The target is translation initiation factor IF-1 from Candidatus Mesenet.

Target sequence: MSKKGLIEIEGIVTAALPDANFKVKLSNGHELTVFLANRMRQSSQRKINISVGDRVLVEISTACSNIKDIKGRIVRRLKNVSENK

Starting minibinder: SNSPLNARIPVNGETYPFKTIGQIRRMFDRFVRLYREGRYSESEREMLRKIRVFRFVLRFLEQ

Modelled complex:
Amino acid sequence: MSKKGLIEIEGIVTAALPDANFKVKLSNGHELTVFLANRMRQSSQRKINISVGDRVLVEISTACSNIKDIKGRIVRRLKNVSENK
Amino acid sequence: SNSPLNARIPVNGETYPFKTIGQIRRMFDRFVRLYREGRYSESEREMLRKIRVFRFVLRFLEQ
């Protein structure tokens, strides 16, 4: 229970970058570069499409030594709860 | 800002859920206050770790 120092934060994808990297904006306006978790990349039978505007769950390590170099990891896509636009 | 933030912060084997950065800041301020007053049931090391982790998270979210 005390072994995983991984915070989970929701964000919205703002850009797609090469090599399955993305920019994700958190609700505080902070934007960070994230990458798709390996198991999401290896799900060949079920396509996992991350698009601009998607809500995602991002995982970030609290053991990171430099706040400015933090990279998050997308671990799942979240469903939007907005009923209409 | 008080924009919705769904965050989960693990420390000392517990995970703290928060909806806003303000909630995280209030919890951090509470931990600091309780530590200064000696009003906590955890070990001193565990209390200081909570303060350190929450300070890190606040600095990350507020940069």
């Amino acid at each position: 229970m005390s072994k995983k120092g991984l915070i989970e934060i929701e964000g919205i994808v703002t850009a797609a970058l090469p090599d399955a990297n993305f920019k994700v904006k958190l609700s505080n306006g902070h934007e960070l570069t994230v990458f798709l978790a390996n198991r999401m990349r290896q799900s060949s039978q079920r396509k996992i499409n991350i698009s601009v505007g998607d809500r995602v769950l991002v995982e970030i390590s609290t053991a990171c030594s430099n706040i400015k170099d933090i990279k998050g990891r997308i671990v799942r896509r979240l469903k939007n709860v907005s009923e209409n636009k | 800002s008080n924009s919705p933030l769904n965050a989960r912060i693990p420390v000392n084997g517990e995970t703290y859920p928060f909806k806003t950065i303000g909630q995280i800041r209030r919890m951090f301020d509470r931990f600091v206050r309780l530590y200064r007053e000696g009003r906590y049931s955890e070990s001193e090391r565990e209390m200081l770790r909570k303060i350190r982790v929450f300070r890190f998270v606040l600095r990350f979210l507020e940069q």

Nothing here was measured: all structures and all effects on binding are computed predictions.

## Variant 1: S1G

Carrying S1G, the binder is predicted to bind about as well as its parent, the starting design. Neither serine nor glycine makes a lasting target contact from this terminal loop position, and the mutation is not kept.

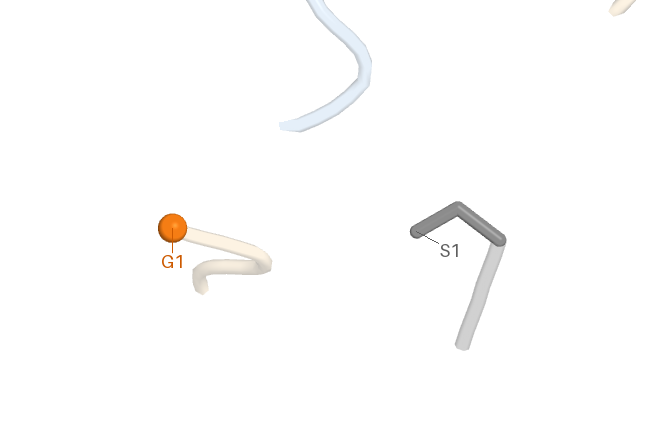
S1G, with the old residue in gray and the new in orange; target residues, blue elsewhere, are too distant to appear. The close-ups each come from a single predicted structure, whose polar contacts are dashed; some don't hold up in repeat predictions, and the text doesn't count them.

## Variant 2: A7D and L61R

Predicted affinity after A7D and L61R is reduced. In the parent, Ala7 on the first strand grazes target Glu8 and Ile9, while the backbone of Leu61, on the second helix, hydrogen-bonds to target Asn28. The variant has no reliable bound structure. Charge may be unwelcome at either site, but the two effects cannot be separated.

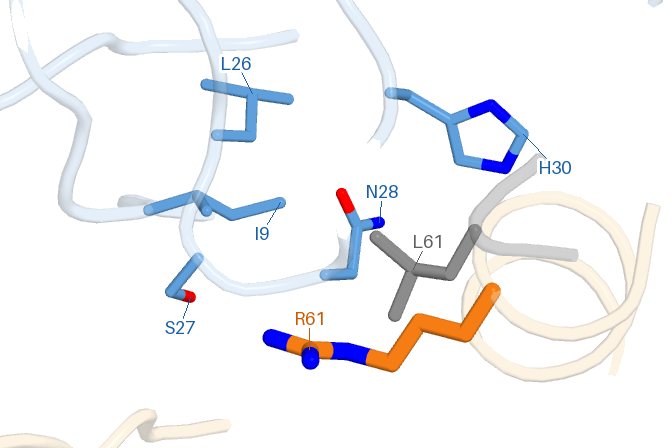
L61R near target Leu26, Asn28 and His30.

## Variant 3: F60Q and L61N

The prediction for F60Q with L61N is that binding is down. The parent's Phe60 sits against target Leu26, His30, Ile60, Ile67 and Ile70, a largely hydrophobic patch. The variant finds no convincing placement. Polar glutamine probably suits that patch poorly, though losing Leu61 may also matter.

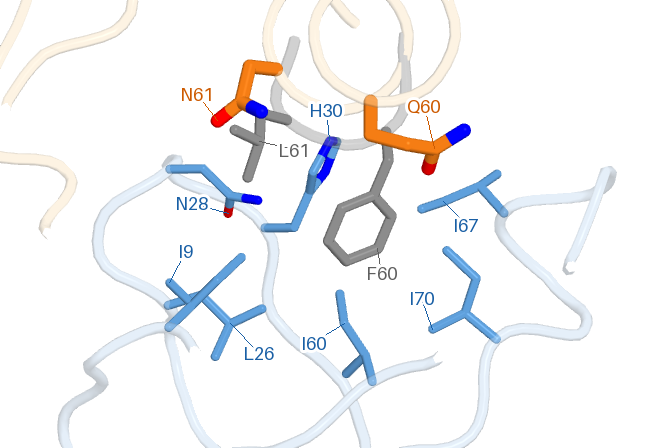
F60Q and L61N with target Leu26, Asn28, His30, Ile60, Ile67 and Ile70.

## Variant 4: R30E and F60L

With R30E and F60L, the modelled association seems to hold. Binder position 30, on the first helix, has no steady contact either way. Leu60 retains packing on target Ile60 and adds a backbone hydrogen bond to target His30, while binder Leu61 and Gln63 lose their hydrogen bonds to the target. Leucine appears to be an adequate hydrophobic substitute, but the parent stays.

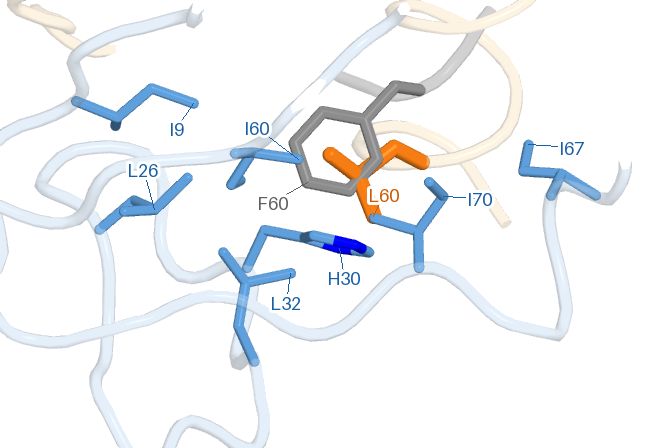
F60L among target Leu26, His30, Leu32 and Ile60.

## Variant 5: L5K and Q63N

The L5K/Q63N variant underperforms the parent in predicted binding. Of the two loop residues replaced, Leu5 brushes target Ile9 and Ser27, while Gln63 hydrogen-bonds to target His30 and rests against it and Ile67. The new complex is too uncertain to show whether the added charge or the shorter amide is responsible.

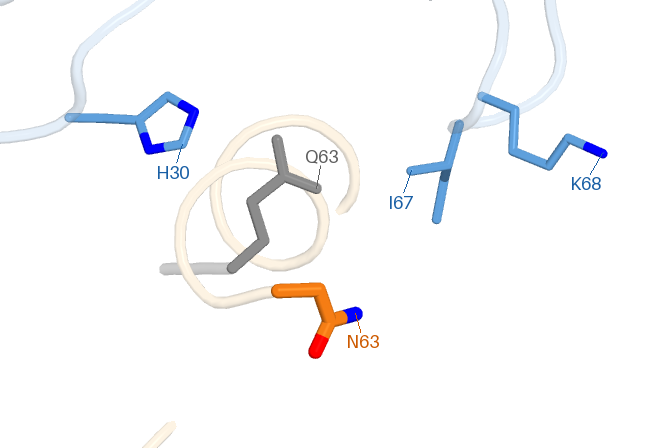
Q63N beside target His30, Ile67 and Lys68.

## Variant 6: L5H and G13Q

The binder is modified through L5H and G13Q, and its computed affinity falls. No dependable binding arrangement emerges. The parent's Leu5 makes only light contact and Gly13 nothing steady, so contacts explain little; either mutation might disturb a binder loop.

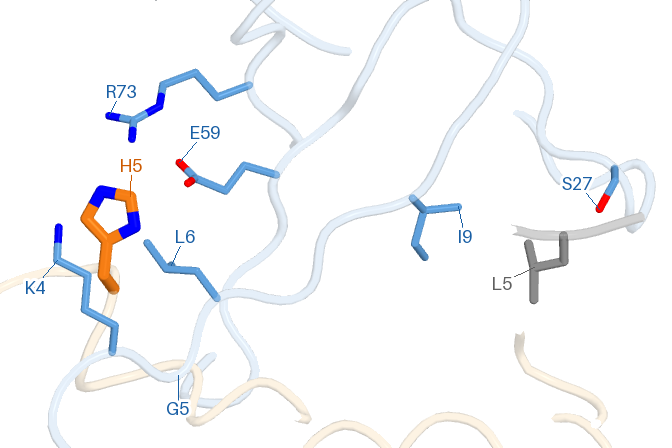
L5H overlaid on the parent's pose, with target residues including Ile9 and Ser27.

## Variant 7: R8W and Q63Y

Carrying R8W and Q63Y, the binder is essentially unchanged in predicted binding. Trp8 preserves the backbone hydrogen bond to target Glu8 and trades arginine's salt bridge for packing on target Glu8 and Leu57. Tyr63 gives up the hydrogen bond to target His30 and only skims the surface. Neither lost interaction looks indispensable, but the parent is retained.

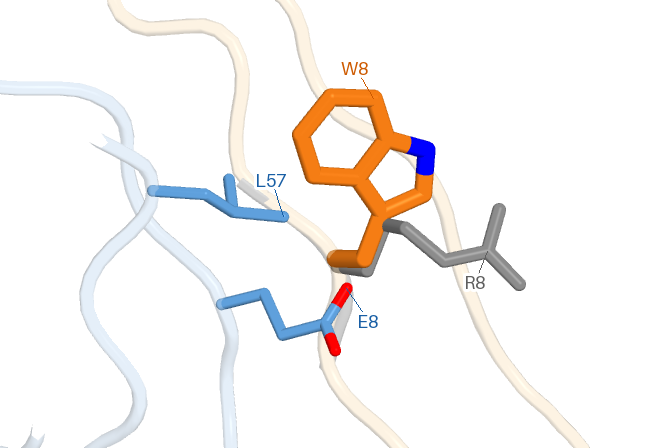
R8W next to target Glu8 and Leu57.

## Variant 8: L5T and L61Q

Expected affinity after L5T and L61Q is reduced. Polar residues replace the leucines near target Ser27 and Asn28, and the variant cannot be placed with confidence. Every replacement of either leucine so far accompanies a loss, which suggests that hydrophobic character matters, although neither is tested alone.

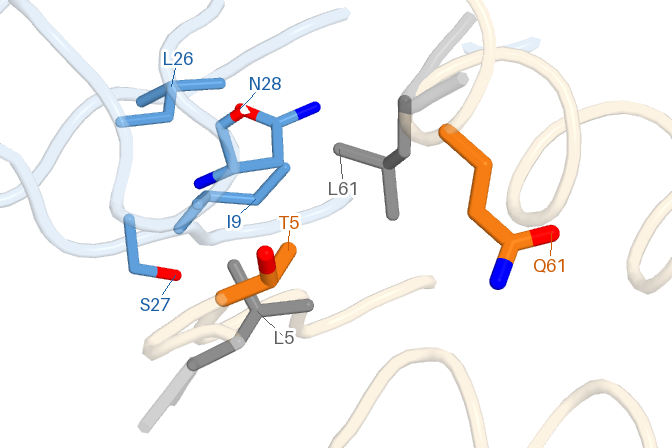
L5T and L61Q overlaid on the parent's pose, near target Ile9, Leu26, Ser27 and Asn28.

## Variant 9: A7L and V57A

The prediction for A7L with V57A is that binding is up, by a large margin. Where Ala7 hardly reached the target, Leu7 lies against target Ile7 and Ile9. On the second helix, Ala57 still touches target Ile7, as valine did. Binder Phe56 gains contact with target Ile60, the backbone hydrogen bond of Leu61 moves from target Asn28 to His30, and binder Phe60 and Gln63 lose interactions with that histidine.

Plausibly, leucine fills space over the hydrophobic target strand while alanine lets the helix settle, but neither earns the credit alone. This variant becomes the parent.

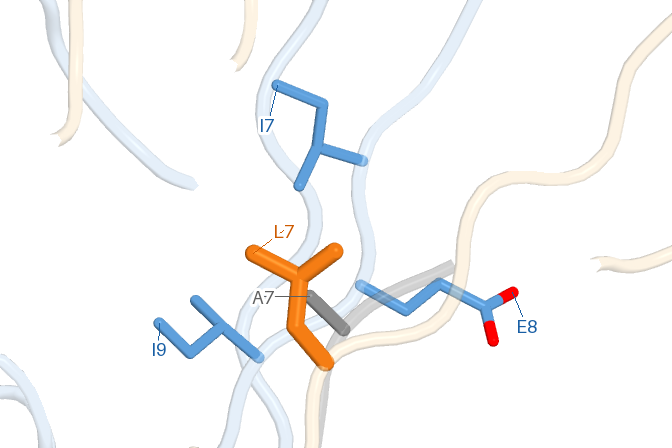
A7L against target Ile7, Glu8 and Ile9.

## Variant 10: A57V and R59N

With A57V and R59N, the modelled association seems to deteriorate. The restored valine still meets target Ile7, and Asn59, like arginine, only grazes target Ile67. Binder Pro10 and Leu61 regain earlier contacts, but Phe56 loses target Ile60. This fits a preference for a small residue at 57, although R59N may contribute.

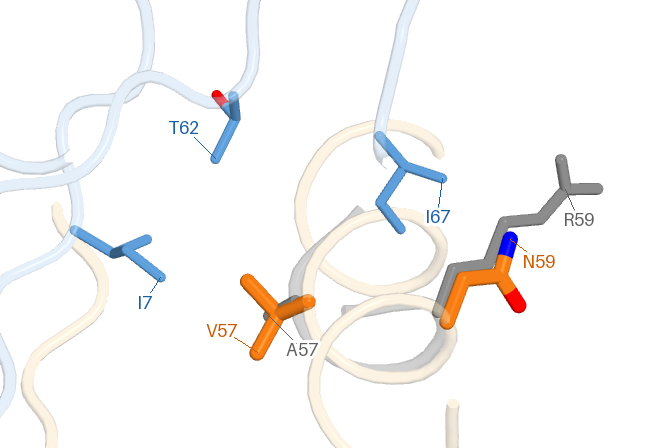
A57V and R59N with target Ile7, Thr62 and Ile67.

## Variant 11: I21E

The I21E variant outperforms the parent in predicted binding and replaces it. Neither the parent's isoleucine nor the new glutamate holds a target contact from this first-helix position. The gain belongs to this mutation alone, but the contacts do not explain it.

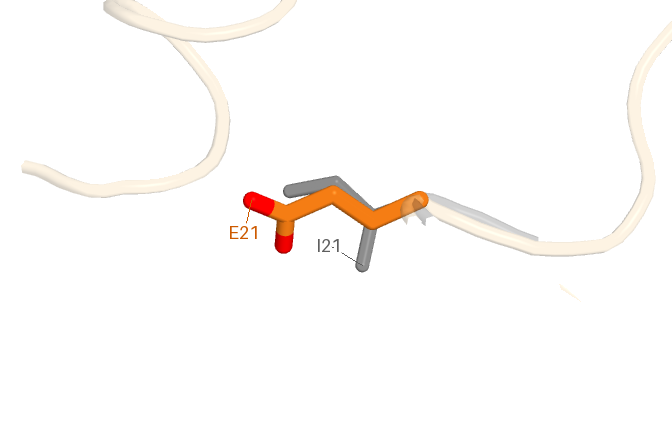
I21E, with no target residue near enough to draw.

## Variant 12: A57L and F60H

The binder is modified through A57L and F60H, and its computed affinity falls sharply. In the parent, Ala57 and Phe60 both touch target Ile7, and Phe60 also covers target Leu26, Ile60 and Ile70. The variant has no well-defined bound position. Leucine may crowd the helix away, and histidine may be too polar for the patch.

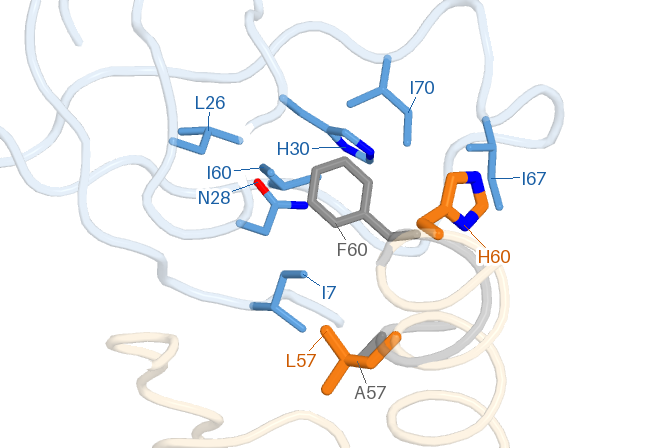
A57L and F60H overlaid on the parent's pose, near target Ile7, Leu26, Ile60 and Ile70.

## Variant 13: P4N and L7K

Carrying P4N and L7K, the binder is predicted to be severely impaired in binding. The parent's loop residue Pro4 only brushes target Ser27, whereas Leu7 presses on target Ile9. No trustworthy complex results. As with aspartate earlier, a charge at position 7 may be costly to bury, though both variants carry a second mutation.

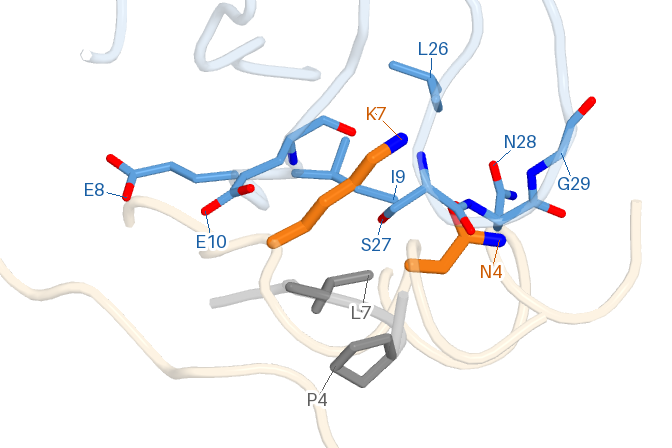
P4N and L7K overlaid on the parent's pose, near target Glu8, Ile9, Glu10 and Ser27.

## Variant 14: P10I and M47Y

Predicted affinity after P10I and M47Y is improved. Pro10 touches target Leu6 but has no amide hydrogen to donate. Ile10 forms a backbone hydrogen bond with Leu6 and packs against both it and target Glu8, extending the pairing of the two strands. Binder Val53 gains contact with target Gly5, while Phe56 and Phe60 shed some packing.

Position 47, on the second helix, has no steady contact before or after, so the longer pairing is the likelier cause, though it is not isolated. Both mutations pass into the new parent.

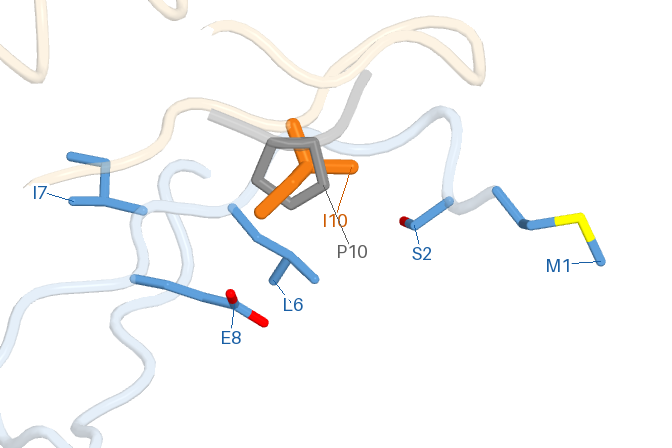
P10I alongside target Leu6, Ile7 and Glu8.

## Variant 15: P4E and F56Y

The prediction for P4E with F56Y is that binding is flat. Glu4, like proline, scarcely meets target Ser27. Tyr56 keeps target Thr62, Ile67 and Ile70, loses Ile7, and gains packing and a hydrogen bond to the backbone at Cys64. These changes may offset each other, and the parent stays.

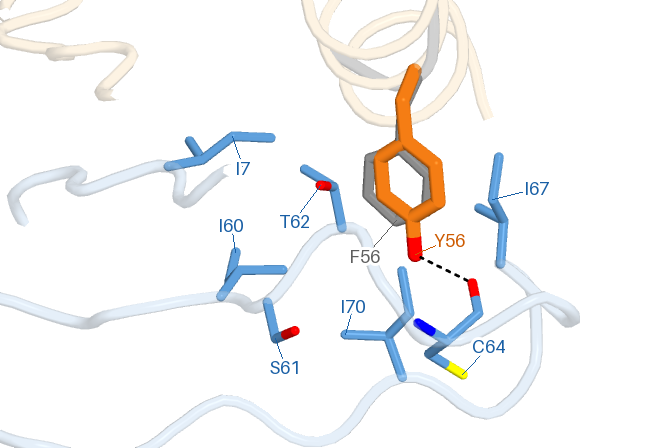
F56Y among target Ile7, Thr62, Cys64, Ile67 and Ile70.

## Variant 16: I9Y and V11N

With I9Y and V11N, the modelled association seems to deteriorate greatly. Binder position 9 still only grazes target Leu6, but Asn11 loses valine's contact with target Gly5. The strand pairing also slips: binder Asn6 pairs with target Glu8 instead of Glu10, binder Arg8 pairs with target Leu6, and binder Leu7 leaves target Ile9. One or both original side chains probably help keep the strand in register.

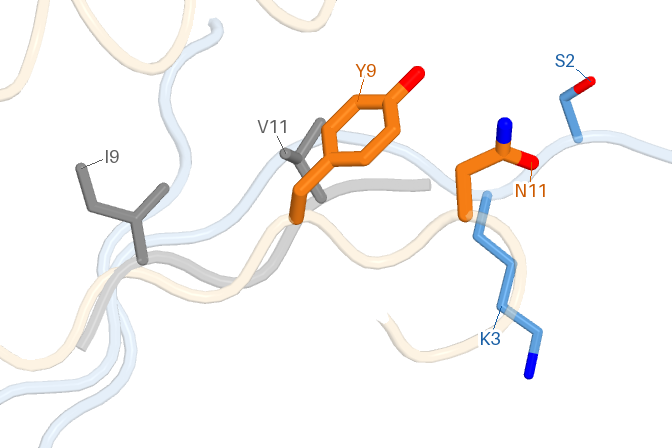
I9Y and V11N, with the parent overlaid on the new pose, near target Ser2 and Lys3.

## Variant 17: V11Q and F60V

The V11Q/F60V variant underperforms the parent in predicted binding. Gln11 merely skims target Lys3, Lys4 and Gly5. Val60 makes only glancing contacts where phenylalanine covered target Leu26, Leu32, Ile60 and Ile70, and binder Leu61 loses its packing on target Asn28. Valine may be too short for the patch, and contacts gained by binder Pro4 and Phe56 apparently do not compensate for the two mutations.

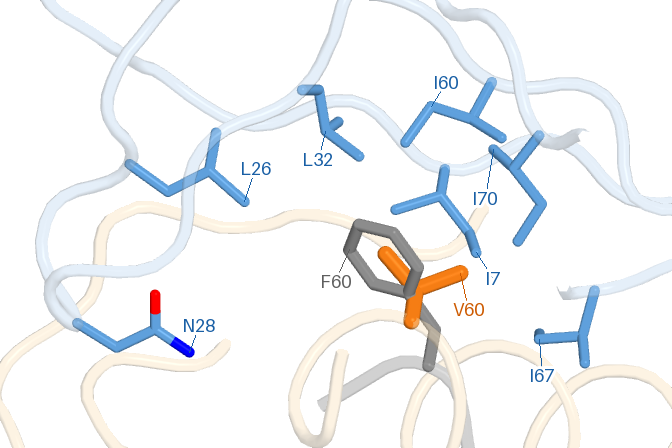
F60V with target Ile7, Leu26, Leu32, Ile60 and Ile70.

## What the target wants

The best design is variant 14, which carries A7L, P10I, I21E, M47Y and V57A and is predicted to bind far better than the starting design.

Final sequence: SNSPLNLRIIVNGETYPFKTEGQIRRMFDRFVRLYREGRYSESEREYLRKIRVFRFALRFLEQ

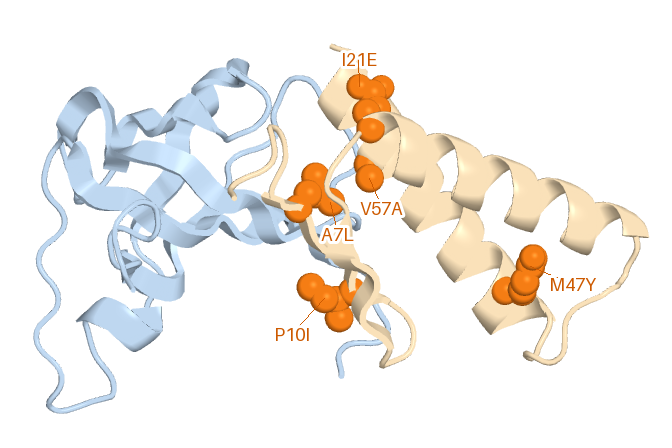
The final complex, with the target in pale blue, the binder in pale orange and the mutated side chains as orange spheres.

The predictions favor a binder strand paired with the target's, with backbone hydrogen bonds from binder positions 6, 8 and 10 to target Glu10, Glu8 and Leu6. They favor leucine at 7 over target Ile7 and Ile9, a residue with a free backbone amide, such as isoleucine, at 10, and retaining binder Ile9 and Val11. Position 8 accepts arginine or tryptophan.

On the second helix, they favor an aromatic ring at 56, alanine at 57 and a sizeable hydrophobic residue, phenylalanine or leucine, at 60. Together these cover the patch around target Ile7, Leu26, Ile60, Ile67 and Ile70. Glutamate at binder position 21 also helps, for reasons that remain unclear.

The changes to avoid are inferred from paired mutations: charge at 7, bulk at 57, polar or short side chains at 60, and polar replacements for binder Leu5, Val11 and Leu61.